A nanobody against a Sphingomonas methyltransferase

The starting design is a 112-residue nanobody modelled against methylated-DNA--protein-cysteine methyltransferase, a DNA repair protein from an unclassified Sphingomonas. All structures and binding outcomes here come from computation, not experiment.

Target sequence: MQPLPLSEHRLSTPIGEVVLLTDATGTLRALDFADYDARMRRLLDRHYGVAGWSIAPAAATGAAVDAVTAYFAGDLTAIDSLPTVTGGTTFQRAVWAALRRVTAGDTVSYGDIAAMIDRPSAVRAVGMANGANPVAIVVPCHRIIGRSGALTGYAGGVERKRWLLAHERRDGLFGG

Starting nanobody: EVQLVESGGGLVQAGGSLRLSCVASGILGISSLMAWYRQPPGNERDWVATIFRGGTYYADSVKGRFTVSRDNAKNTLYLQMNSLEPEDTATYYCWDARNEIWGQGTLVTVSS

The predicted pose of the binder on its target:
Amino acid sequence: MQPLPLSEHRLSTPIGEVVLLTDATGTLRALDFADYDARMRRLLDRHYGVAGWSIAPAAATGAAVDAVTAYFAGDLTAIDSLPTVTGGTTFQRAVWAALRRVTAGDTVSYGDIAAMIDRPSAVRAVGMANGANPVAIVVPCHRIIGRSGALTGYAGGVERKRWLLAHERRDGLFGG
Amino acid sequence: EVQLVESGGGLVQAGGSLRLSCVASGILGISSLMAWYRQPPGNERDWVATIFRGGTYYADSVKGRFTVSRDNAKNTLYLQMNSLEPEDTATYYCWDARNEIWGQGTLVTVSS
Repeated sequence: MQPLPLSEHRLSTPIGEVVLLTDATGTLRALDFADYDARMRRLLDRHYGVAGWSIAPAAATGAAVDAVTAYFAGDLTAIDSLPTVTGGTTFQRAVWAALRRVTAGDTVSYGDIAAMIDRPSAVRAVGMANGANPVAIVVPCHRIIGRSGALTGYAGGVERKRWLLAHERRDGLFGG
Repeated sequence: EVQLVESGGGLVQAGGSLRLSCVASGILGISSLMAWYRQPPGNERDWVATIFRGGTYYADSVKGRFTVSRDNAKNTLYLQMNSLEPEDTATYYCWDARNEIWGQGTLVTVSS
């Protein structure tokens, strides 16, 4: 069995350095913040197996890098059609696909996502799947919040979630 | 109520230096993500620099010339701007993630 070869692209953003992992076709397989490297590696191990992947540094170029760069520059829809391939269970992939249907500027609850995937009783499982998201930002797990507006956990930290939500509001981060 | 107040802006010759300050009322600890943005005349606000959990991050246009830092005892965020260019002319704003608030801005004018 050949390990999945991944190219590592590093991108400076207003909320820190992000790491994008693309496969040989340029398809995005992982995205996370550079200071969460251990989490990223654990998710790769879980989805592809401990010996099932490899990483080599690459120049920060290509369609995935361009789309994420444009997103941070204010083109909020630039990532909406970006192809991704993820591991995970059928249930996890359904949750992540439902998340991608949540438009920038909108937020949903875990219960809303559970209803969208026709699993309304699976709210806790949706939360666990949201936390296992291997492609932060592009699969917009930051768009899930509590009914009262309370921020739930976010792998990149609550401050980054606040920034992303503010960035995505109709009036933007700079509204006013 | 939390407020951010920027100061230190002014008129400076190209090649000069300025240090901006952003004093925050009511901010506790060092964990908040804080950033500097700038709005050139007639243009959109652009990201300049961020400080978060001891990491500092810079837009390419200012890297090597600007340094962001904070003094938690004074509840103050700083932007040291060196080797200023006319293109750095803008109103500079600080932003705090914890409270999701902007300061009122401080104008920097760099003359050639």

Numbering runs sequentially along each chain, without an antibody scheme. The nanobody spans a target loop, T13 to G16, and a helical surface bearing E159, R160, R162, W163, L173 and F174. Its W47, T50 and Y57 meet the loop, while Y37, R45, W95 and W102 gather around the target's W163, L173 and F174. Its L33, F52, R53 and A97 surround the target's E159, and its E100 pairs with R162 and R169.

Each mutant is compared with the template, meaning the best design so far. Replacements are always in the nanobody.

1. How does S32→E look for predicted binding? S32, in CDR1, only grazes the target's E159. The result is unremarkable, with binding predicted to stay about the same, and the template stands. The glutamate lies near the like charge of E159, and the nanobody's W102 loses a hydrogen bond to the target's L173 backbone, but neither carries an evident cost.

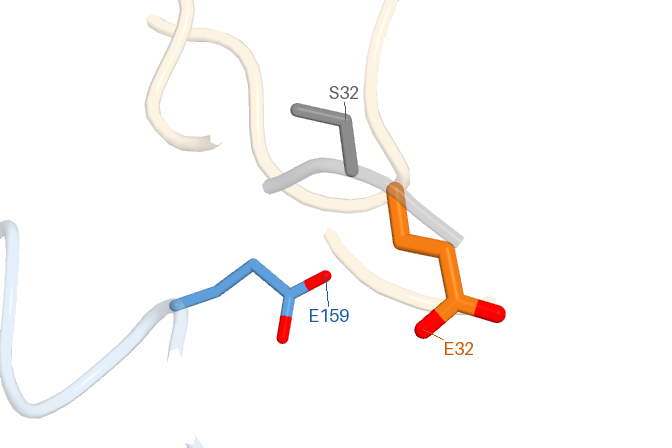
S32→E beside the target's E159, with the old side chain gray, the new one orange and target residues blue. In every panel, a dashed line is a polar contact in that particular model; the text follows the consensus of the predictions, so the two can differ.

2. Y57→R: keep or toss? Y57, in CDR2, rests against the target's G16. Toss; predicted binding worsens greatly. The mutant has no reliable pose, so its contacts cannot be read. A flat ring probably suits the exposed backbone at a glycine better than a flexible, charged chain does.

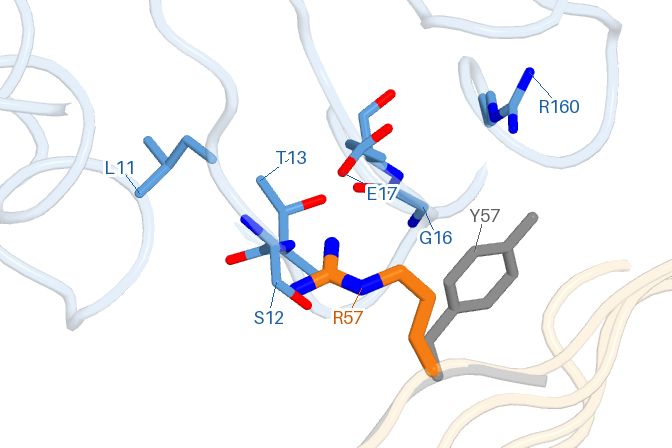
Y57→R laid onto the template's pose, near the target's G16, E17 and R160.

3. Is Y57→W, which puts a larger ring at that G16 contact, expected to keep, gain or lose binding? It is likely to keep it, and the template is unchanged. Tryptophan still covers G16 and also reaches the target's E17. This supports the idea that an aromatic face matters here, though extra area brings no clear benefit.

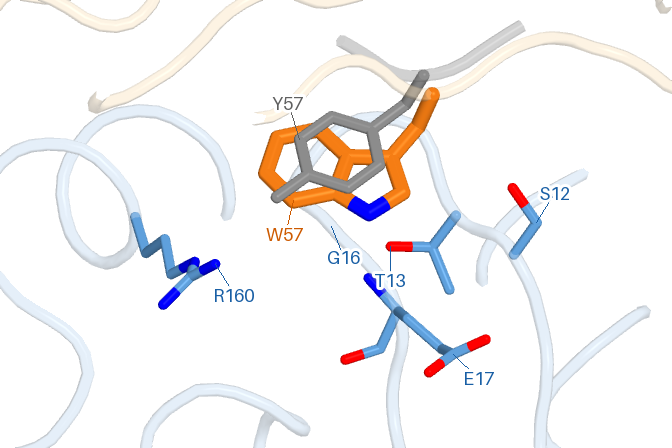
Y57→W with the target's G16 and E17.

4. How does A97→W with E100→S look? In CDR3, A97 sits against the target's E159, and E100 forms salt bridges with R162 and R169. Poor; predicted binding deteriorates, and both are dropped. No dependable pose emerges. Added bulk or the lost negative charge could be responsible, and this pair cannot separate them.

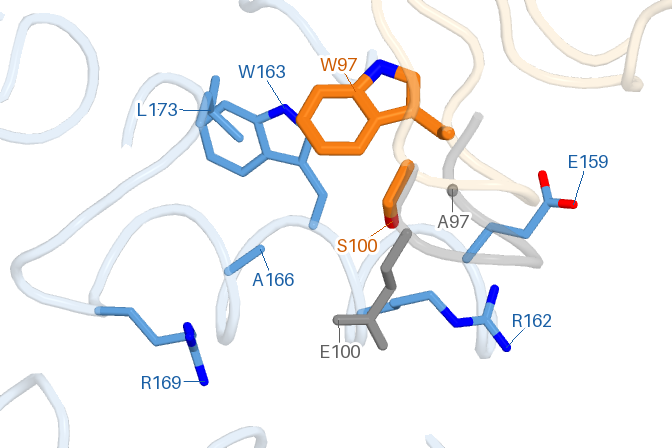
A97→W and E100→S with the target's E159, R162, W163 and R169.

5. R53→K: keep or toss? R53, in CDR2, hydrogen-bonds to the target's Y36 and forms a salt bridge with E159, but also lies near the positive R160. Either would do, as predicted binding hardly moves, so the template retains arginine. Lysine merely brushes the target's D35 and Y36, suggesting that arginine's bonds add little overall, perhaps because repulsion from R160 offsets them.

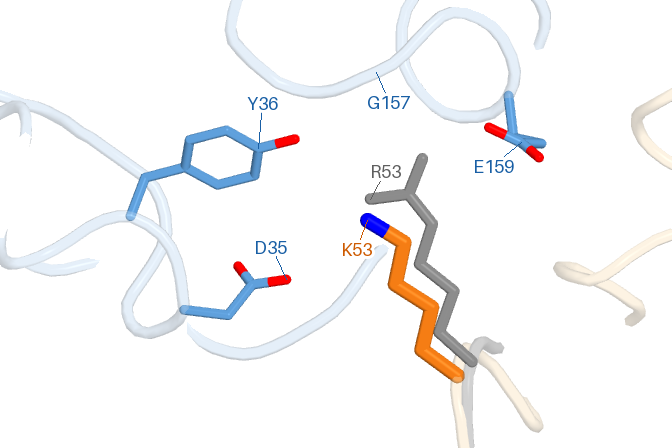
R53→K with the target's D35, Y36 and E159.

6. Should E100→D keep, gain or lose binding? It shortens the acid that bridges to the target's R162 and R169. A loss is predicted, so glutamate stays. The mutant cannot be placed with confidence. Since the charge is preserved, the likely issue is reach, aspartate being one carbon shorter.

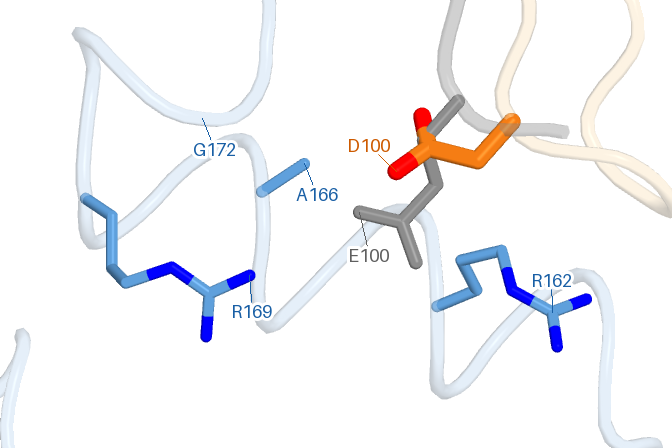
E100→D with the target's R162 and R169.

7. How does F52→L look? F52, in CDR2, lies against the target's E159 and R160. Promising; predicted binding improves, and this mutant becomes the template. Leucine touches only R160. Elsewhere, L33 leaves the target's I15, and W102 loses both its hydrogen bond to L173 and its contact with F174. These losses do not explain the gain.

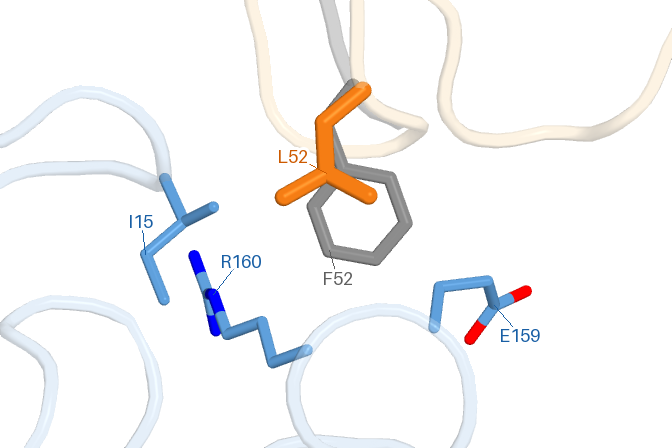
F52→L with the target's I15, E159 and R160.

8. S32→A: keep or toss? In the new template, S32 touches the target's E159 and hydrogen-bonds to it. Either; predicted binding is essentially unaffected, and serine stays. Alanine still touches E159, while the nanobody's Y57 picks up the target's I15. The serine's hydrogen bond appears dispensable.

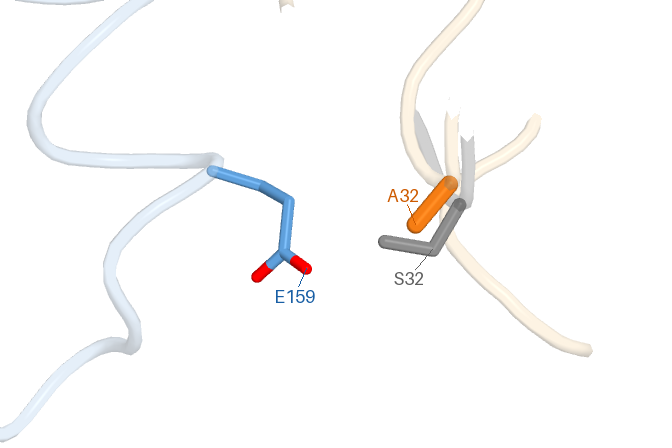
S32→A beside the target's E159.

9. What is expected of W95→I: binding kept, gained or lost? W95, in CDR3, lies against the target's W163, A166 and L173. A large loss is predicted, and the replacement is discarded. No convincing pose is found. Isoleucine is hydrophobic too, but it probably cannot cover this patch as the broad tryptophan ring does.

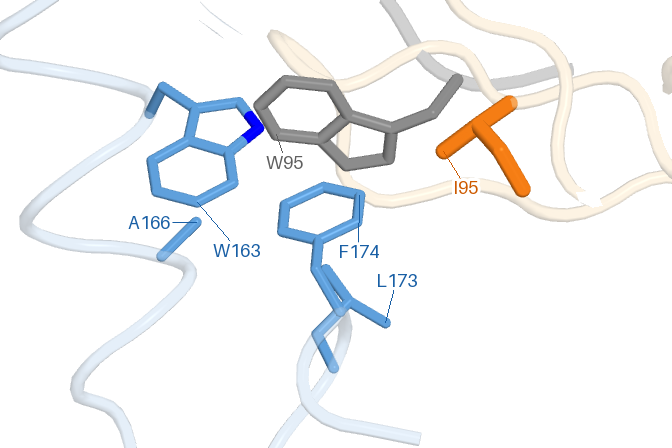
W95→I with the target's W163, A166 and L173.

10. How does S32→A with L33→Y look? S32 bonds to the target's E159, and its CDR1 neighbour L33 nestles against E159 and W163. Very poor; predicted binding falls sharply, and the template stands. The pose is unresolved. Because S32→A alone is neutral on this template, suspicion falls on the tyrosine, which may be too large for leucine's space.

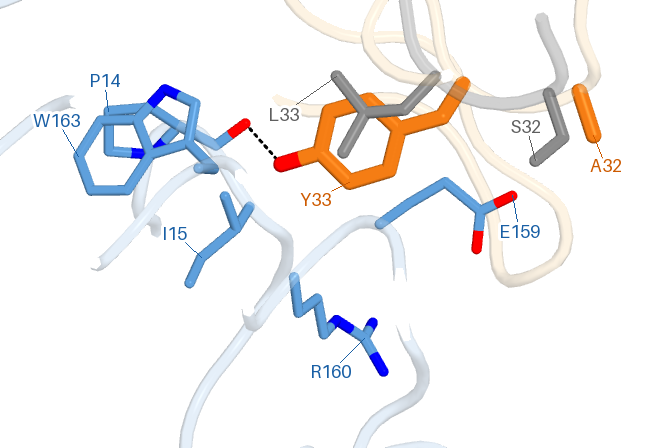
S32→A and L33→Y with the target's I15, E159 and W163.

11. Y57→K with W95→M: keep or toss? Y57 covers the target's G16, and W95 covers W163, A166 and L173. Toss both; predicted binding is far worse. There is no trustworthy pose. Removing either ring has already proved costly in the models, so both replacements may contribute, though neither is tested alone.

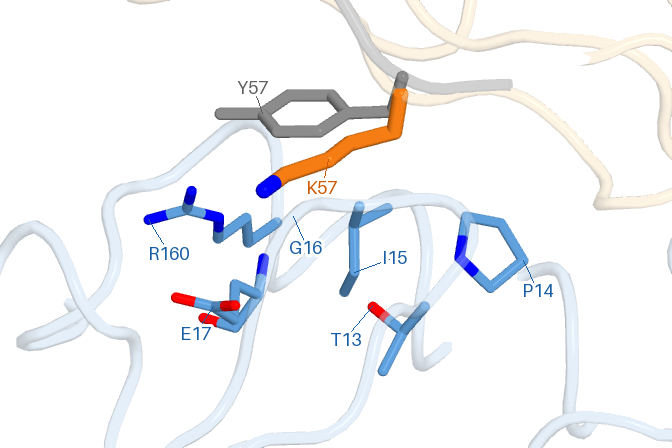
Y57→K laid onto the template's pose, near the target's I15, G16 and E17.

12. Is S32→Y with E100→D likely to keep, gain or lose binding? S32 bonds to the target's E159, while E100 pairs with R162 and R169. The prediction is a heavy loss, so neither is adopted. Again the pose is uncertain. E100→D is unfavorable alone on the earlier template, and tyrosine may add crowding, but its share is unknown.

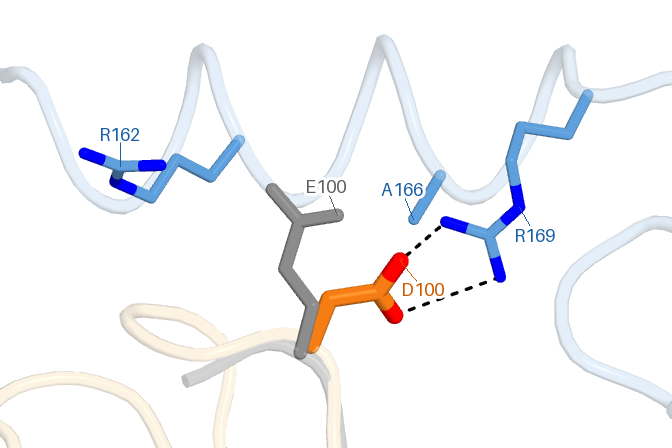
E100→D with the target's R162, A166 and R169.

13. How does A97→N with R98→S look? In CDR3, A97 now only skims the target's E159 and R162, and R98 skims R162. Very promising; predicted binding improves greatly, and both enter the template. N97 hydrogen-bonds to the side chain and backbone of E159 and rests on W163. S98 also bonds to E159, as does the backbone of L33, although S32 gives up its bond and W95 leaves W163. Compact hydrogen-bond donors seem well suited to this glutamate, and removing an arginine near R162 may ease repulsion. The credit belongs to the pair.

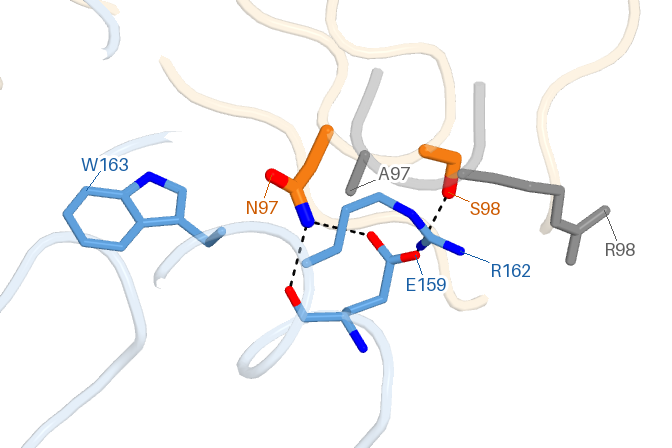
A97→N and R98→S with the target's E159, R162 and W163.

14. L28→I with L52→F: keep or toss? L28, in CDR1, has no lasting target contact, while L52 now touches the target's E159 and R160. Keep; predicted binding improves, and the template takes both. I28 also makes no steady contact, and F52 touches the same two residues as leucine. Elsewhere, the nanobody's Y57 reaches E17, its Y58 backbone bonds to S12, and its W102 regains F174, while a few other contacts lapse. A subtle reseating may explain the gain, but neither replacement is isolated. With trial 7, this suggests that the preference at 52 depends on its surroundings.

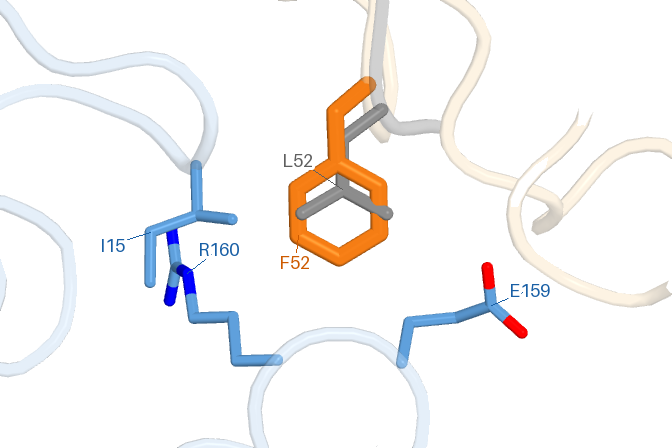
L52→F with the target's I15, E159 and R160.

15. Would F52→Y with S98→D keep, gain or lose binding? F52 lies against the target's E159 and R160, and S98 hydrogen-bonds to E159. It is predicted to lose binding, so the template stands. Y52 adds a hydrogen bond to E159, D98 forms a salt bridge with R162, and R53 regains its bridge to E159. However, E159 loses its bonds from position 98, the N97 side chain and the L33 backbone. That network may be worth more than the new pairings, though the blame cannot be divided.

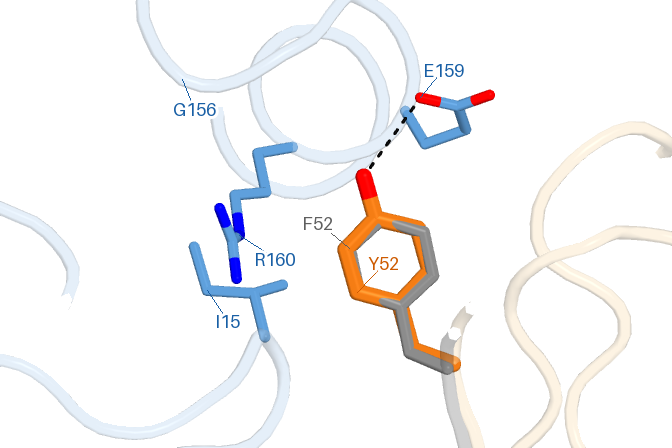
F52→Y with the target's I15, E159 and R160.

16. How does N97→W look? N97 bonds to the side chain and backbone of the target's E159 and rests on W163. Very poor; predicted binding drops steeply, and asparagine stays. W97 keeps the bond to the E159 backbone, adds one to R162, and spreads across R162, W163 and A166. Yet the E159 side chain loses its bonds from positions 97 and 98, and the nanobody's Y37 loses its bond to W163. Bulk probably disrupts these polar contacts, which also fits trial 4.

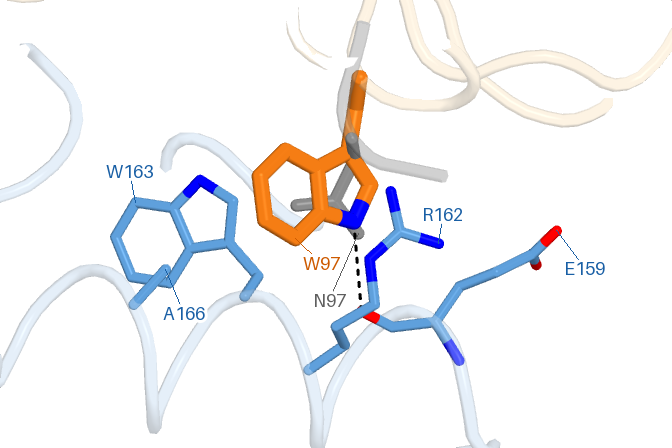
N97→W with the target's E159, R162, W163 and A166.

The best design overall is the mutant from trial 14, which has a confidently modelled interface and far better predicted binding than the start. It carries L28→I, A97→N and R98→S, with position 52 back at phenylalanine.

Final nanobody: EVQLVESGGGLVQAGGSLRLSCVASGIIGISSLMAWYRQPPGNERDWVATIFRGGTYYADSVKGRFTVSRDNAKNTLYLQMNSLEPEDTATYYCWDNSNEIWGQGTLVTVSS

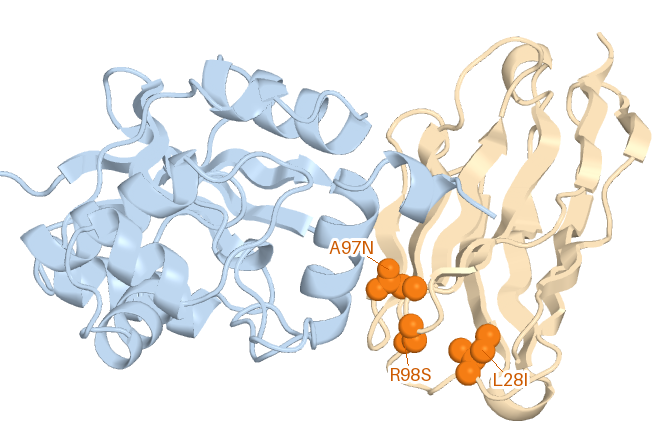
The final complex, with the target pale blue, the nanobody pale orange and side chains that differ from the start as orange spheres.

For this target, the predictions favor compact, neutral hydrogen-bond donors around its E159, supplied by the nanobody's N97 and S98 together with the L33 backbone. They favor tryptophan at nanobody position 95 beside the target's L173, an aromatic ring at 57 over G16, and leucine at 33. Glutamate is preferred at 100, although in the final model it rests against R162 without its earlier salt bridges. Position 52 takes leucine or phenylalanine, depending on context.

The nanobody's W47 and T50 on the target's P14 loop, Y37 at W163, and R45 and W102 at F174 complete the interface, but are never varied. Position 32 tolerates alanine or glutamate, and 53 tolerates lysine.

The predictions argue against losing the ring at 57 or 95, shortening the acid at 100, and placing bulky rings at 97 or, probably, 33. Extra contacts appear to be a poor trade when they displace the hydrogen bonds around the target's E159.